User: What is the target, and where does the binder sit on it?

Target sequence: MSLDQREFRNALGRFATGVCVITANPEGEAPIGMTVNSFGAVSLDPPLVLWSIQKDSECFPLFEKATQYGVNILSEDQQALSNQYAKKGQHDLVEGTFRQGSSGVAVLKDVMTSFECDIESRIDGGDHVILLGRVLEMTTHPAERNPLVFYAGKYRELK

Starting binder: SNYSPEAEEYLAAVMEIYGYTREEAEEFLAEAAKKFGLDSVEEILEDLVEQTDPESLEFYLAQYM

Predicted complex (target, then binder):
Amino acid sequence: MSLDQREFRNALGRFATGVCVITANPEGEAPIGMTVNSFGAVSLDPPLVLWSIQKDSECFPLFEKATQYGVNILSEDQQALSNQYAKKGQHDLVEGTFRQGSSGVAVLKDVMTSFECDIESRIDGGDHVILLGRVLEMTTHPAERNPLVFYAGKYRELK
Amino acid sequence: SNYSPEAEEYLAAVMEIYGYTREEAEEFLAEAAKKFGLDSVEEILEDLVEQTDPESLEFYLAQYM
């Protein structure tokens, strides 16, 4: 029995997530950002995380030119930043909003947490590719803030 | 138009967000419908009405576009 895609998509949306911007420095290109909620923790030792990118994403060939990525976890007051890097054709990082991390990868300023990752492996995931990352550095914002949350197609507030 | 008033608001939102004409927005939404497993622009617009809001629309669409 095949799954109904609308039902499957809606069921997947029942899993509440944070929201992050994945950053990268593709060789020969300006630094980029891409909003996703496919981020997941994998391992503490070695320190591994993952996310997945659609194979037909406009950013896919750019991530093929990258050896690292940044994970930039957004706070509840950064919904505009989330929408900015979700928008088709607007993936170049904006001057003054990012810095070069100690490992060399671009990371966003003023996010809750950033991870700087080497790409450990690229795993076929059907219509996506999974990018397993080895965390080299992490930075946590000193101010406590609530995360930006996405649930059932909408940004949500933590209570 | 044949769309509901709520669906027209979402069509207008797509037009504003991306700087599209109505025809361009409908073409974009036809492609989105295919990616969402839906059969028409009307169906994706009604899905947007049901599932999301204007502030979340860009990211909701981006997950499958």
């Amino acid at each position: 029995m095949s799954l109904d895609q609308r039902e499957f998509r809606n069921a997947l949306g029942r899993f509440a997530t944070g929201v992050c911007v994945i950053t990268a420095n593709p060789e020969g290109e300006a630094p980029i950002g891409m909003t996703v909620n496919s981020f997941g923790a994998v391992s503490l030792d070695p320190p591994l995380v993952l996310w997945s990118i659609q194979k037909d994403s406009e950013c896919f060939p750019l991530f093929e030119k990258a050896t690292q990525y940044g994970v930039n976890i957004l706070s509840e007051d950064q919904q505009a930043l989330s929408n900015q890097y979700a928008k088709k054709g607007q993936h170049d990082l904006v001057e003054g909003t990012f810095r070069q991390g100690s490992s060399g990868v671009a990371v966003l300023k003023d996010v809750m947490t950033s991870f700087e990752c080497d790409i450990e492996s690229r795993i076929d995931g059907g219509d996506h590719v999974i990018l397993l990352g080895r965390v080299l550095e992490m930075t946590t914002h000193p101010a406590e803030r609530n995360p930006l949350v996405f649930y059932a197609g909408k940004y949500r507030e933590l209570k | 138009s044949n769309y509901s008033p709520e669906a027209e608001e979402y069509l207008a939102a797509v037009m504003e967000i991306y700087g599209y004409t109505r025809e361009e927005a409908e073409e974009f939404l036809a492609e989105a419908a295919k990616k969402f497993g839906l059969d028409s622009v009307e169906e994706i617009l009604e899905d947007l009405v049901e599932q999301t809001d204007p502030e979340s629309l860009e990211f909701y669409l981006a997950q499958y576009m």

Reply: The target is the reductase component of a bacterial p-hydroxyphenylacetate 3-hydroxylase. Its site includes a largely nonpolar patch formed by V19, T35, V36, N37, A86, F150 and Y155, along with the basic residues R6, R9, K87 and K154. The 65-residue minibinder, our initial baseline, lays its fourth helix across the patch. Every structure and outcome here is computed rather than measured.

User: What does the binder replacement F59W do?

Reply: It is predicted to weaken binding. F59, on helix 4, rests against the whole patch. Tryptophan loses target V19, and binder Q63 loses its hydrogen bond to target N37, suggesting that the larger ring seats differently.

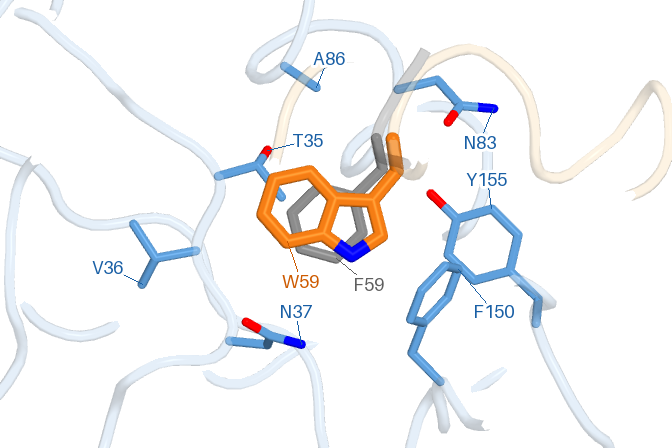
F59W is shown with target T35, V36, N37, F150 and Y155, with the old side chain gray, the new one orange and target residues blue. Each close-up shows one of several predicted models, with close polar atoms joined by dashes; some don't hold up in repeat predictions, and the text doesn't count them.

User: And Q63V, on the same helix?

Reply: The predicted effect is neutral, so Q63 stays. Valine gives up the hydrogen bond to target N37 and the packing against F150, while its backbone bonds to target Q54. Gains elsewhere, including binder Y60 against target F150, may compensate.

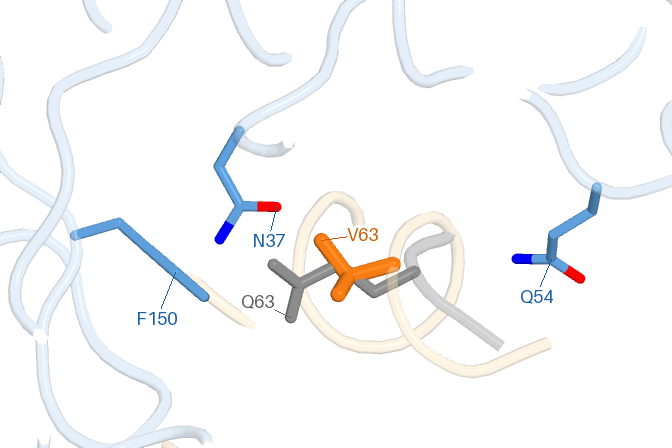
Q63V is shown with target N37, Q54 and F150.

User: What about A62K?

Reply: This replacement is predicted to be harmful. A62, on helix 4, sits against target A86 and hydrogen-bonds through its backbone to target Q54. Lysine keeps the packing but loses the bond, perhaps because its length shifts the helix.

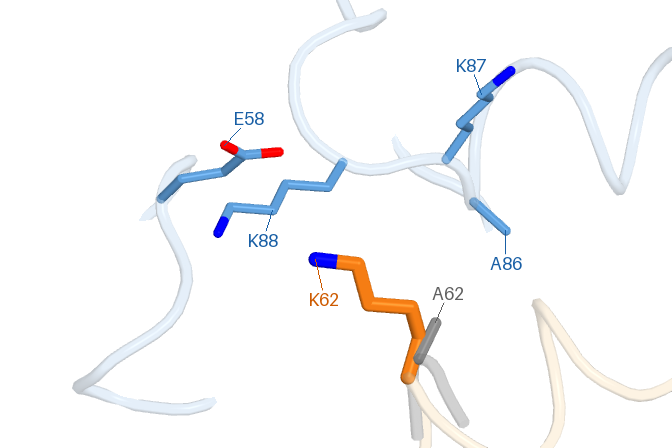
A62K appears beside target A86, K87 and K88.

User: How do E55W and F59Q fare together?

Reply: Their predicted effect is negative. Loop position 55 keeps its backbone hydrogen bond to target N83, but Q59 reaches only F150 and Y155 of the patch. Binder D47 and E50 also lose their salt bridges to target R6. The missing ring is a plausible cause, though neither replacement is isolated.

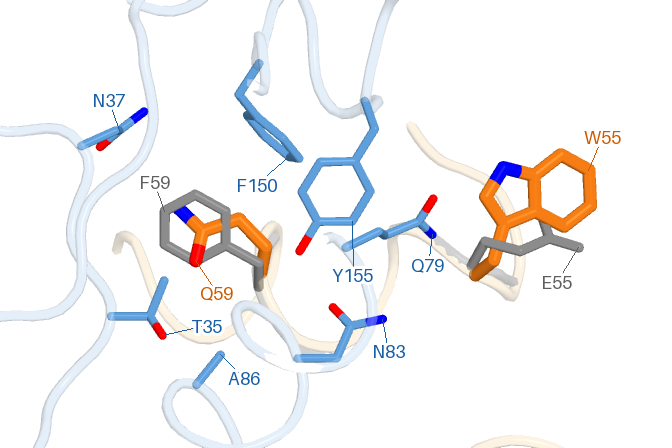
E55W and F59Q are shown with target N37, Q79, N83, F150 and Y155.

User: And F36S with D53T?

Reply: This candidate is predicted to weaken binding. F36, on helix 2, lies against target R9 and bonds to it through the backbone; serine offers only a hydrogen bond. Loop position 53 touches target K154 either way. Aromatic rings pair well with arginine's flat charged group, so that loss may matter, but D53T could contribute.

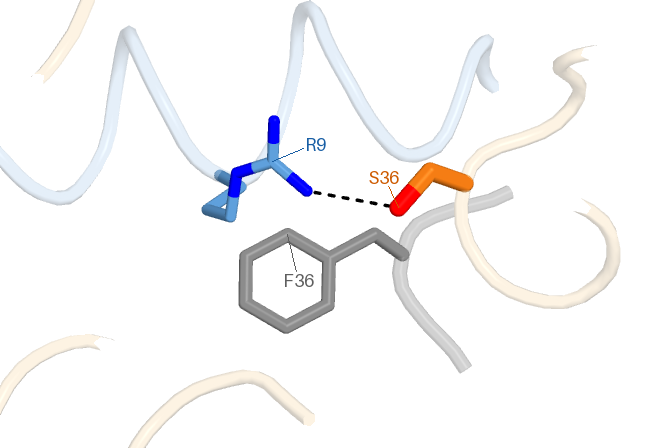
F36S appears beside target R9.

User: What if D53T comes with A62G?

Reply: The pair is predicted to be harmful. T53 still meets target K154, while G62 only grazes target A86 and loses the bond to Q54. Glycine removes a methyl group and tends to loosen helices, although D53T again cannot be ruled out.

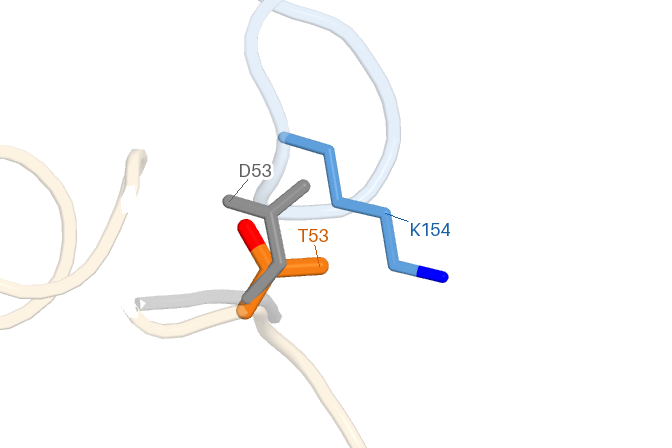
D53T is shown with target K154.

User: What happens with Y60S?

Reply: The predicted effect is negative. Y60, on helix 4, covers target G153, whereas serine hydrogen-bonds to that residue's backbone. Glycine leaves the main chain accessible, and a broad ring probably suits that surface better than a small polar group.

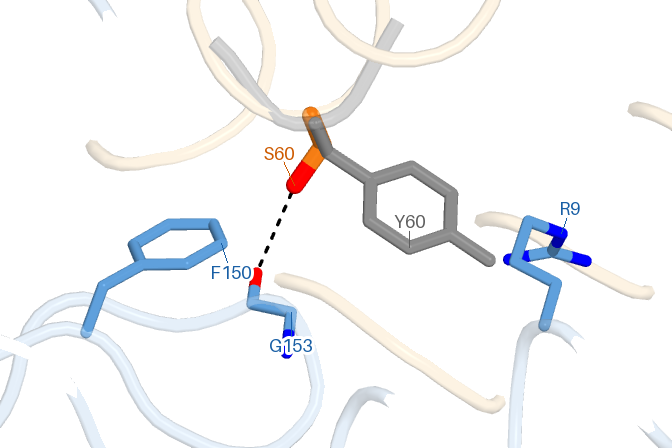
Y60S appears with target R9, F150 and G153.

User: How about G37V with Y64S?

Reply: Together they are predicted to weaken binding greatly. In the baseline, loop residue G37 brushes target Q5, and Y64 on helix 4 leans on target R9. The candidate cannot be placed reliably, so its contacts are unknown. Valine might strain the loop, or losing the ring might loosen the hold on R9.

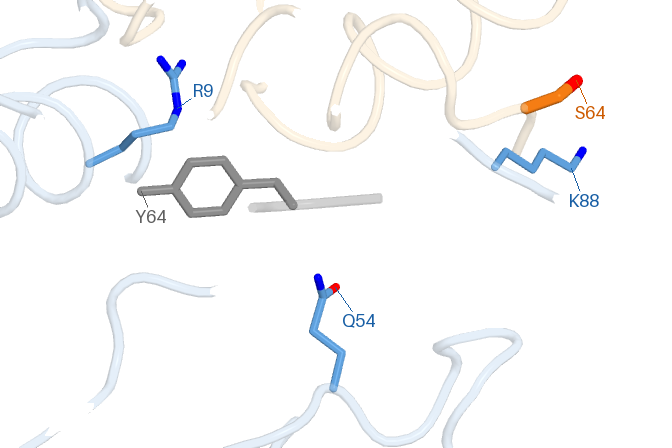
Y64S is laid onto the earlier design's pose, with target R9, Q54 and K88.

User: And I17S with Q51N?

Reply: This pair is predicted to strengthen binding and becomes the baseline. Position 17, on helix 1, keeps its backbone hydrogen bond to target K87. Position 51, on helix 3, still only skims target N10, A152, G153 and K154. The contacts do not explain the gain, and neither replacement can be credited alone.

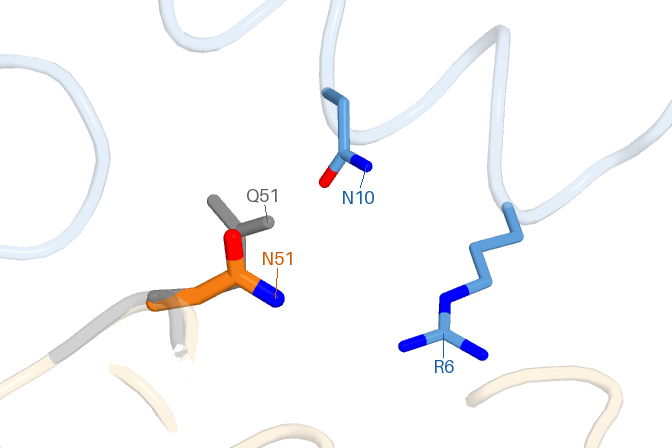
Q51N is shown with target R6 and N10.

User: What does S56L do?

Reply: Its predicted effect is strongly negative. S56, on helix 4, nestles against target K154 and Y155 and hydrogen-bonds to the Y155 backbone. Leucine keeps the packing but has no hydroxyl for that bond. Binder S17 and E55 also lose their backbone bonds to target K87 and N83, while new contacts form with target K88 and A86. The extra bulk seems to displace the binder.

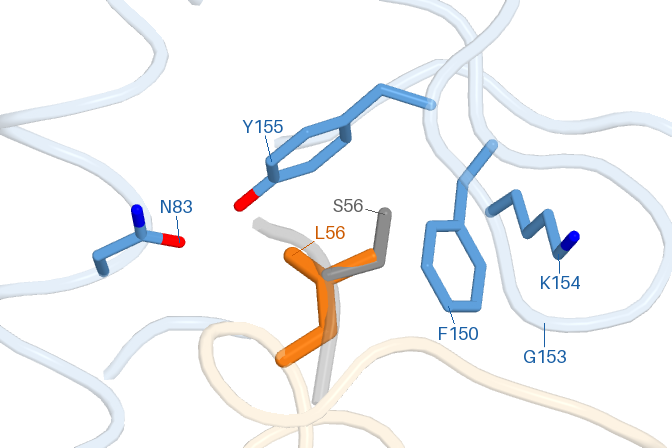
S56L appears with target N83, F150, G153, K154 and Y155.

User: What about S1G?

Reply: It is predicted to be harmless but brings no gain, so the baseline stands. Neither residue at this tip of the binder makes lasting contact with the target.

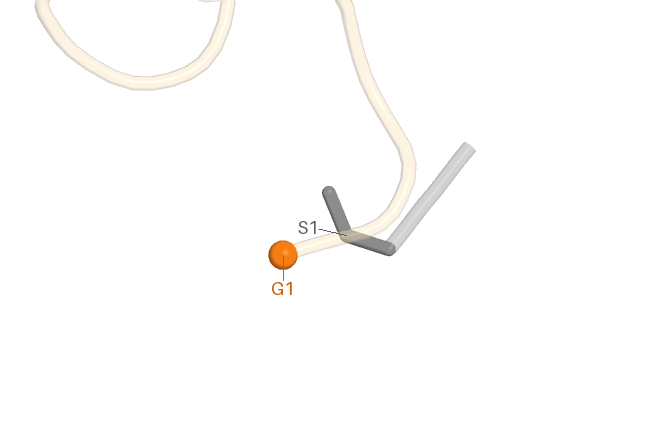
S1G is shown with the old binder laid onto the new pose and no target residue close enough to draw.

User: How does F59Y fare?

Reply: Tyrosine is predicted to be harmful here. It gains hydrogen bonds to the side chain and backbone of target N37 but loses packing against V19 and Y155. The polar bonds apparently do not repay the lost nonpolar fit.

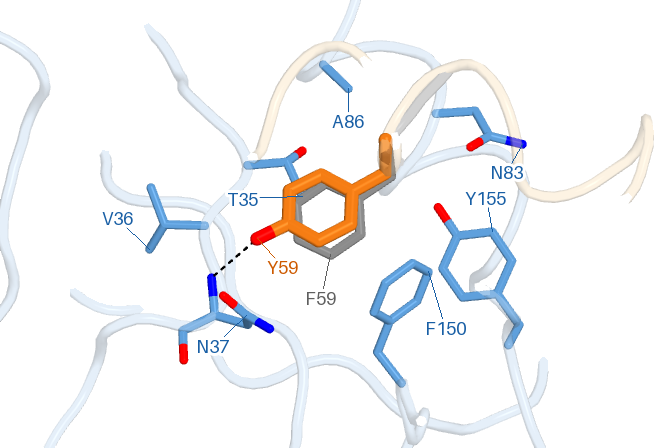
F59Y appears among target T35, V36, N37, F150 and Y155.

User: And S17F?

Reply: Predicted binding is about unchanged, and S17 stays. Phenylalanine keeps the backbone bond to target K87 and adds packing against N83 and K87. Binder Y18 gains contact with target K88, while binder E58 leaves target N83. These shifts may offset one another.

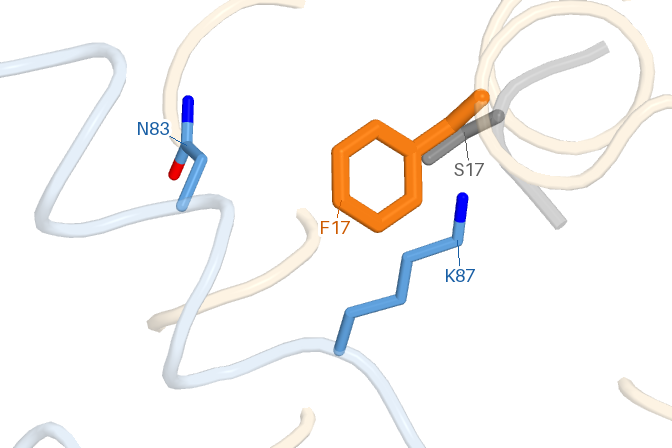
S17F is shown with target N83 and K87.

User: What happens with K35R?

Reply: The predicted effect is neutral, so it is not carried forward. K35, on helix 2, forms a salt bridge with target D56. Arginine instead lies against D56 and hydrogen-bonds to its backbone, seemingly an even trade.

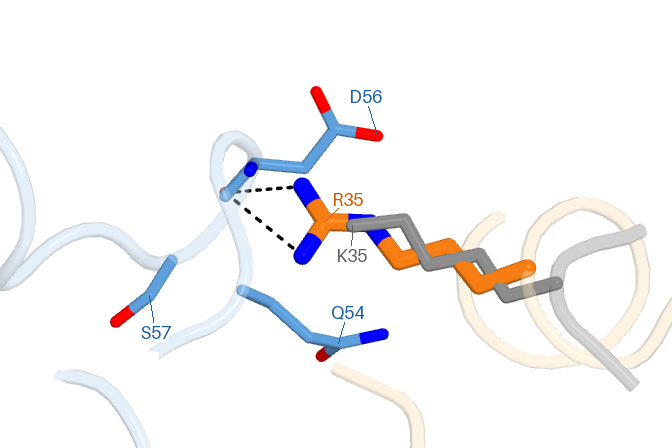
K35R appears beside target Q54, D56 and S57.

User: How about Q63L?

Reply: It is predicted to be helpful and joins the baseline. In the design it replaces, Q63 makes only glancing contact with target N37, Q54 and F150. Leucine settles against F150, a nonpolar side chain meeting an aromatic ring. The shorter valine lacks that contact in the earlier candidate, so reach may matter.

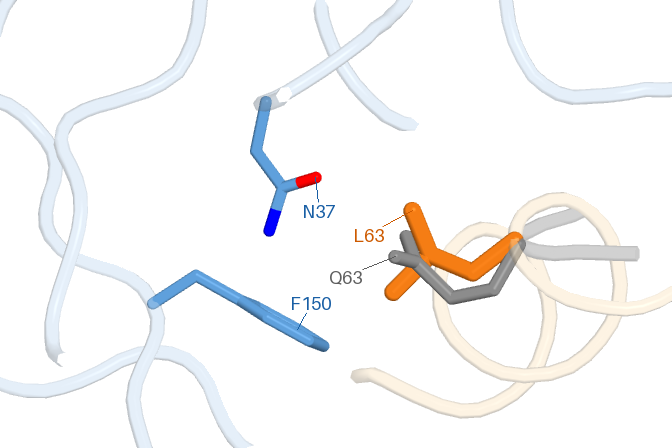
Q63L is shown with target N37 and F150.

User: What does E58A do in the binder?

Reply: The predicted effect is positive, making this the new baseline. E58, on helix 4, touches target N83 and K87. Alanine keeps the K87 contact, and binder S17 gains a side-chain hydrogen bond to that lysine. Glutamate forms no salt bridge here, so a small, helix-favoring residue may cost little while letting K87 approach S17.

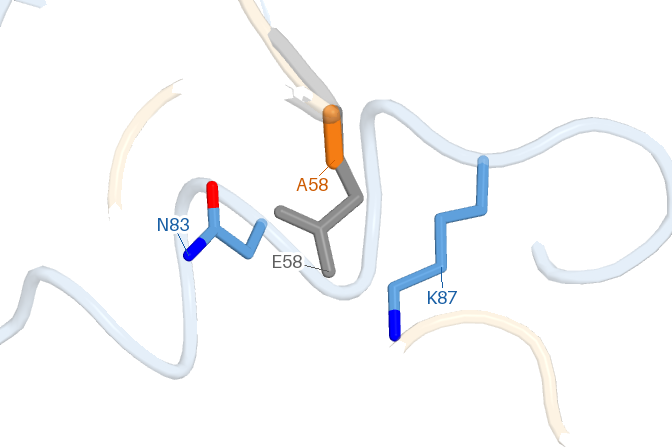
E58A appears with target N83 and K87.

User: And E55V?

Reply: It is predicted to be harmless, with no advantage, so E55 stays. The backbone bond to target N83 persists, as it does with tryptophan. Valine adds packing against target Y155, and binder A58 meets N83, but neither contact yields a predicted gain.

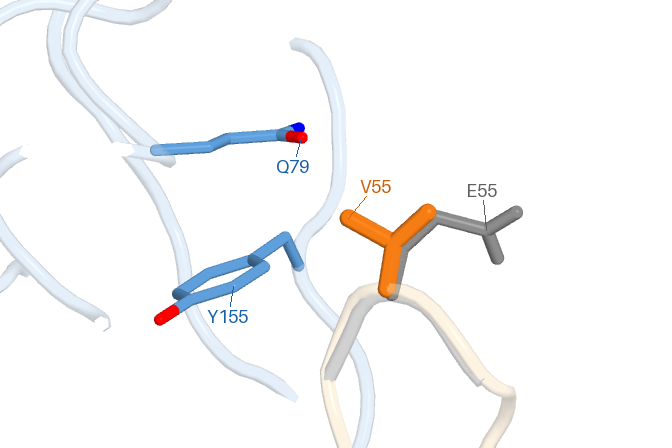
E55V is shown with target Q79 and Y155.

User: What about E50A with F59N?

Reply: This candidate is predicted to weaken binding. A50, on helix 3, cannot keep glutamate's salt bridge to target R6, and binder D47 loses its own bridge to R6. The small, polar N59 touches only target F150 and Y155, leaving much of the patch without its former partner.

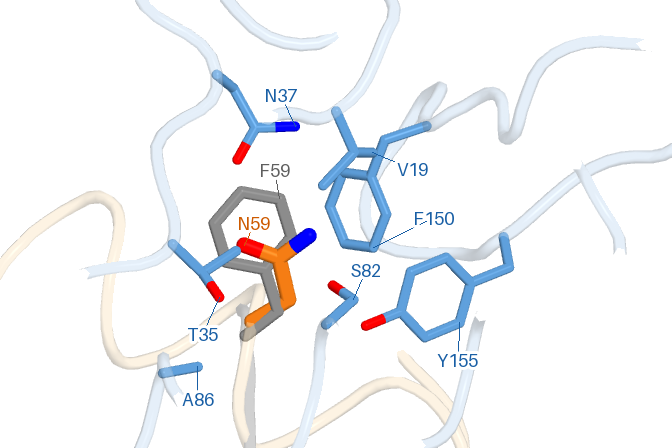
F59N appears among target V19, T35, N37, A86, F150 and Y155.

User: And E50A alone?

Reply: Its predicted effect is neutral, and the baseline keeps E50. The same bridges to target R6 disappear, so they seem dispensable, perhaps because water readily solvates these charges. That points to F59N as the harmful part of the preceding pair.

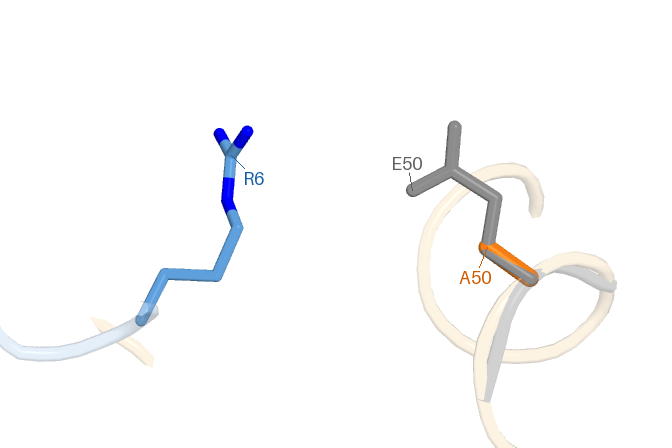
E50A is shown with target R6.

User: Which design comes out best overall?

Reply: The baseline carrying I17S, Q51N, E58A and L63 in place of Q63 is predicted to bind far better than the start, with a confidently modelled interface.

Final sequence: SNYSPEAEEYLAAVMESYGYTREEAEEFLAEAAKKFGLDSVEEILEDLVENTDPESLAFYLALYM

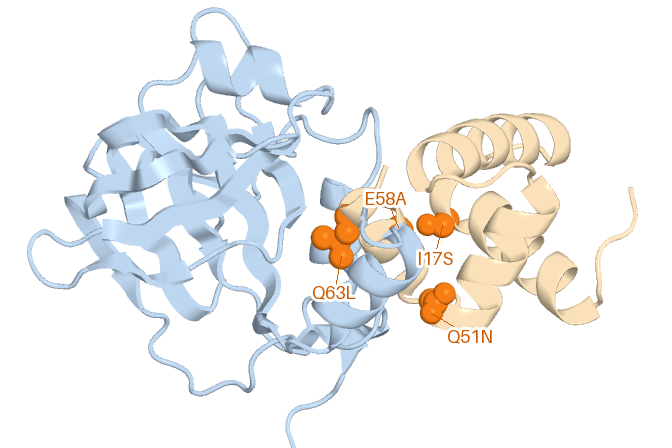
The final complex shows the target in pale blue and the binder in pale orange, with side chains that differ from the start as orange spheres.

User: What does this target want from a binder?

Reply: The predictions favor an interface carried by helix 4. They prefer phenylalanine at binder position 59 for the nonpolar patch, serine at 56 to bond with the backbone of target Y155, and tyrosine at 60 over target G153. Leucine suits 63, against target F150, and alanine suits 58 and 62, beside target K87 and A86.

Around that core, they favor binder S17 and N51, judged as a pair. Keeping binder G37 and the rings of F36 and Y64 against target R9 also looks prudent, though that evidence comes from paired replacements. Binder positions 1, 35, 50 and 55 tolerate the single replacements tried.

The predictions argue against a larger or more polar residue at 59, leucine's bulk at 56, removing the ring at 60, and lysine or possibly glycine at 62. Overall, they reward a close fit on the patch more than salt bridges to target R6.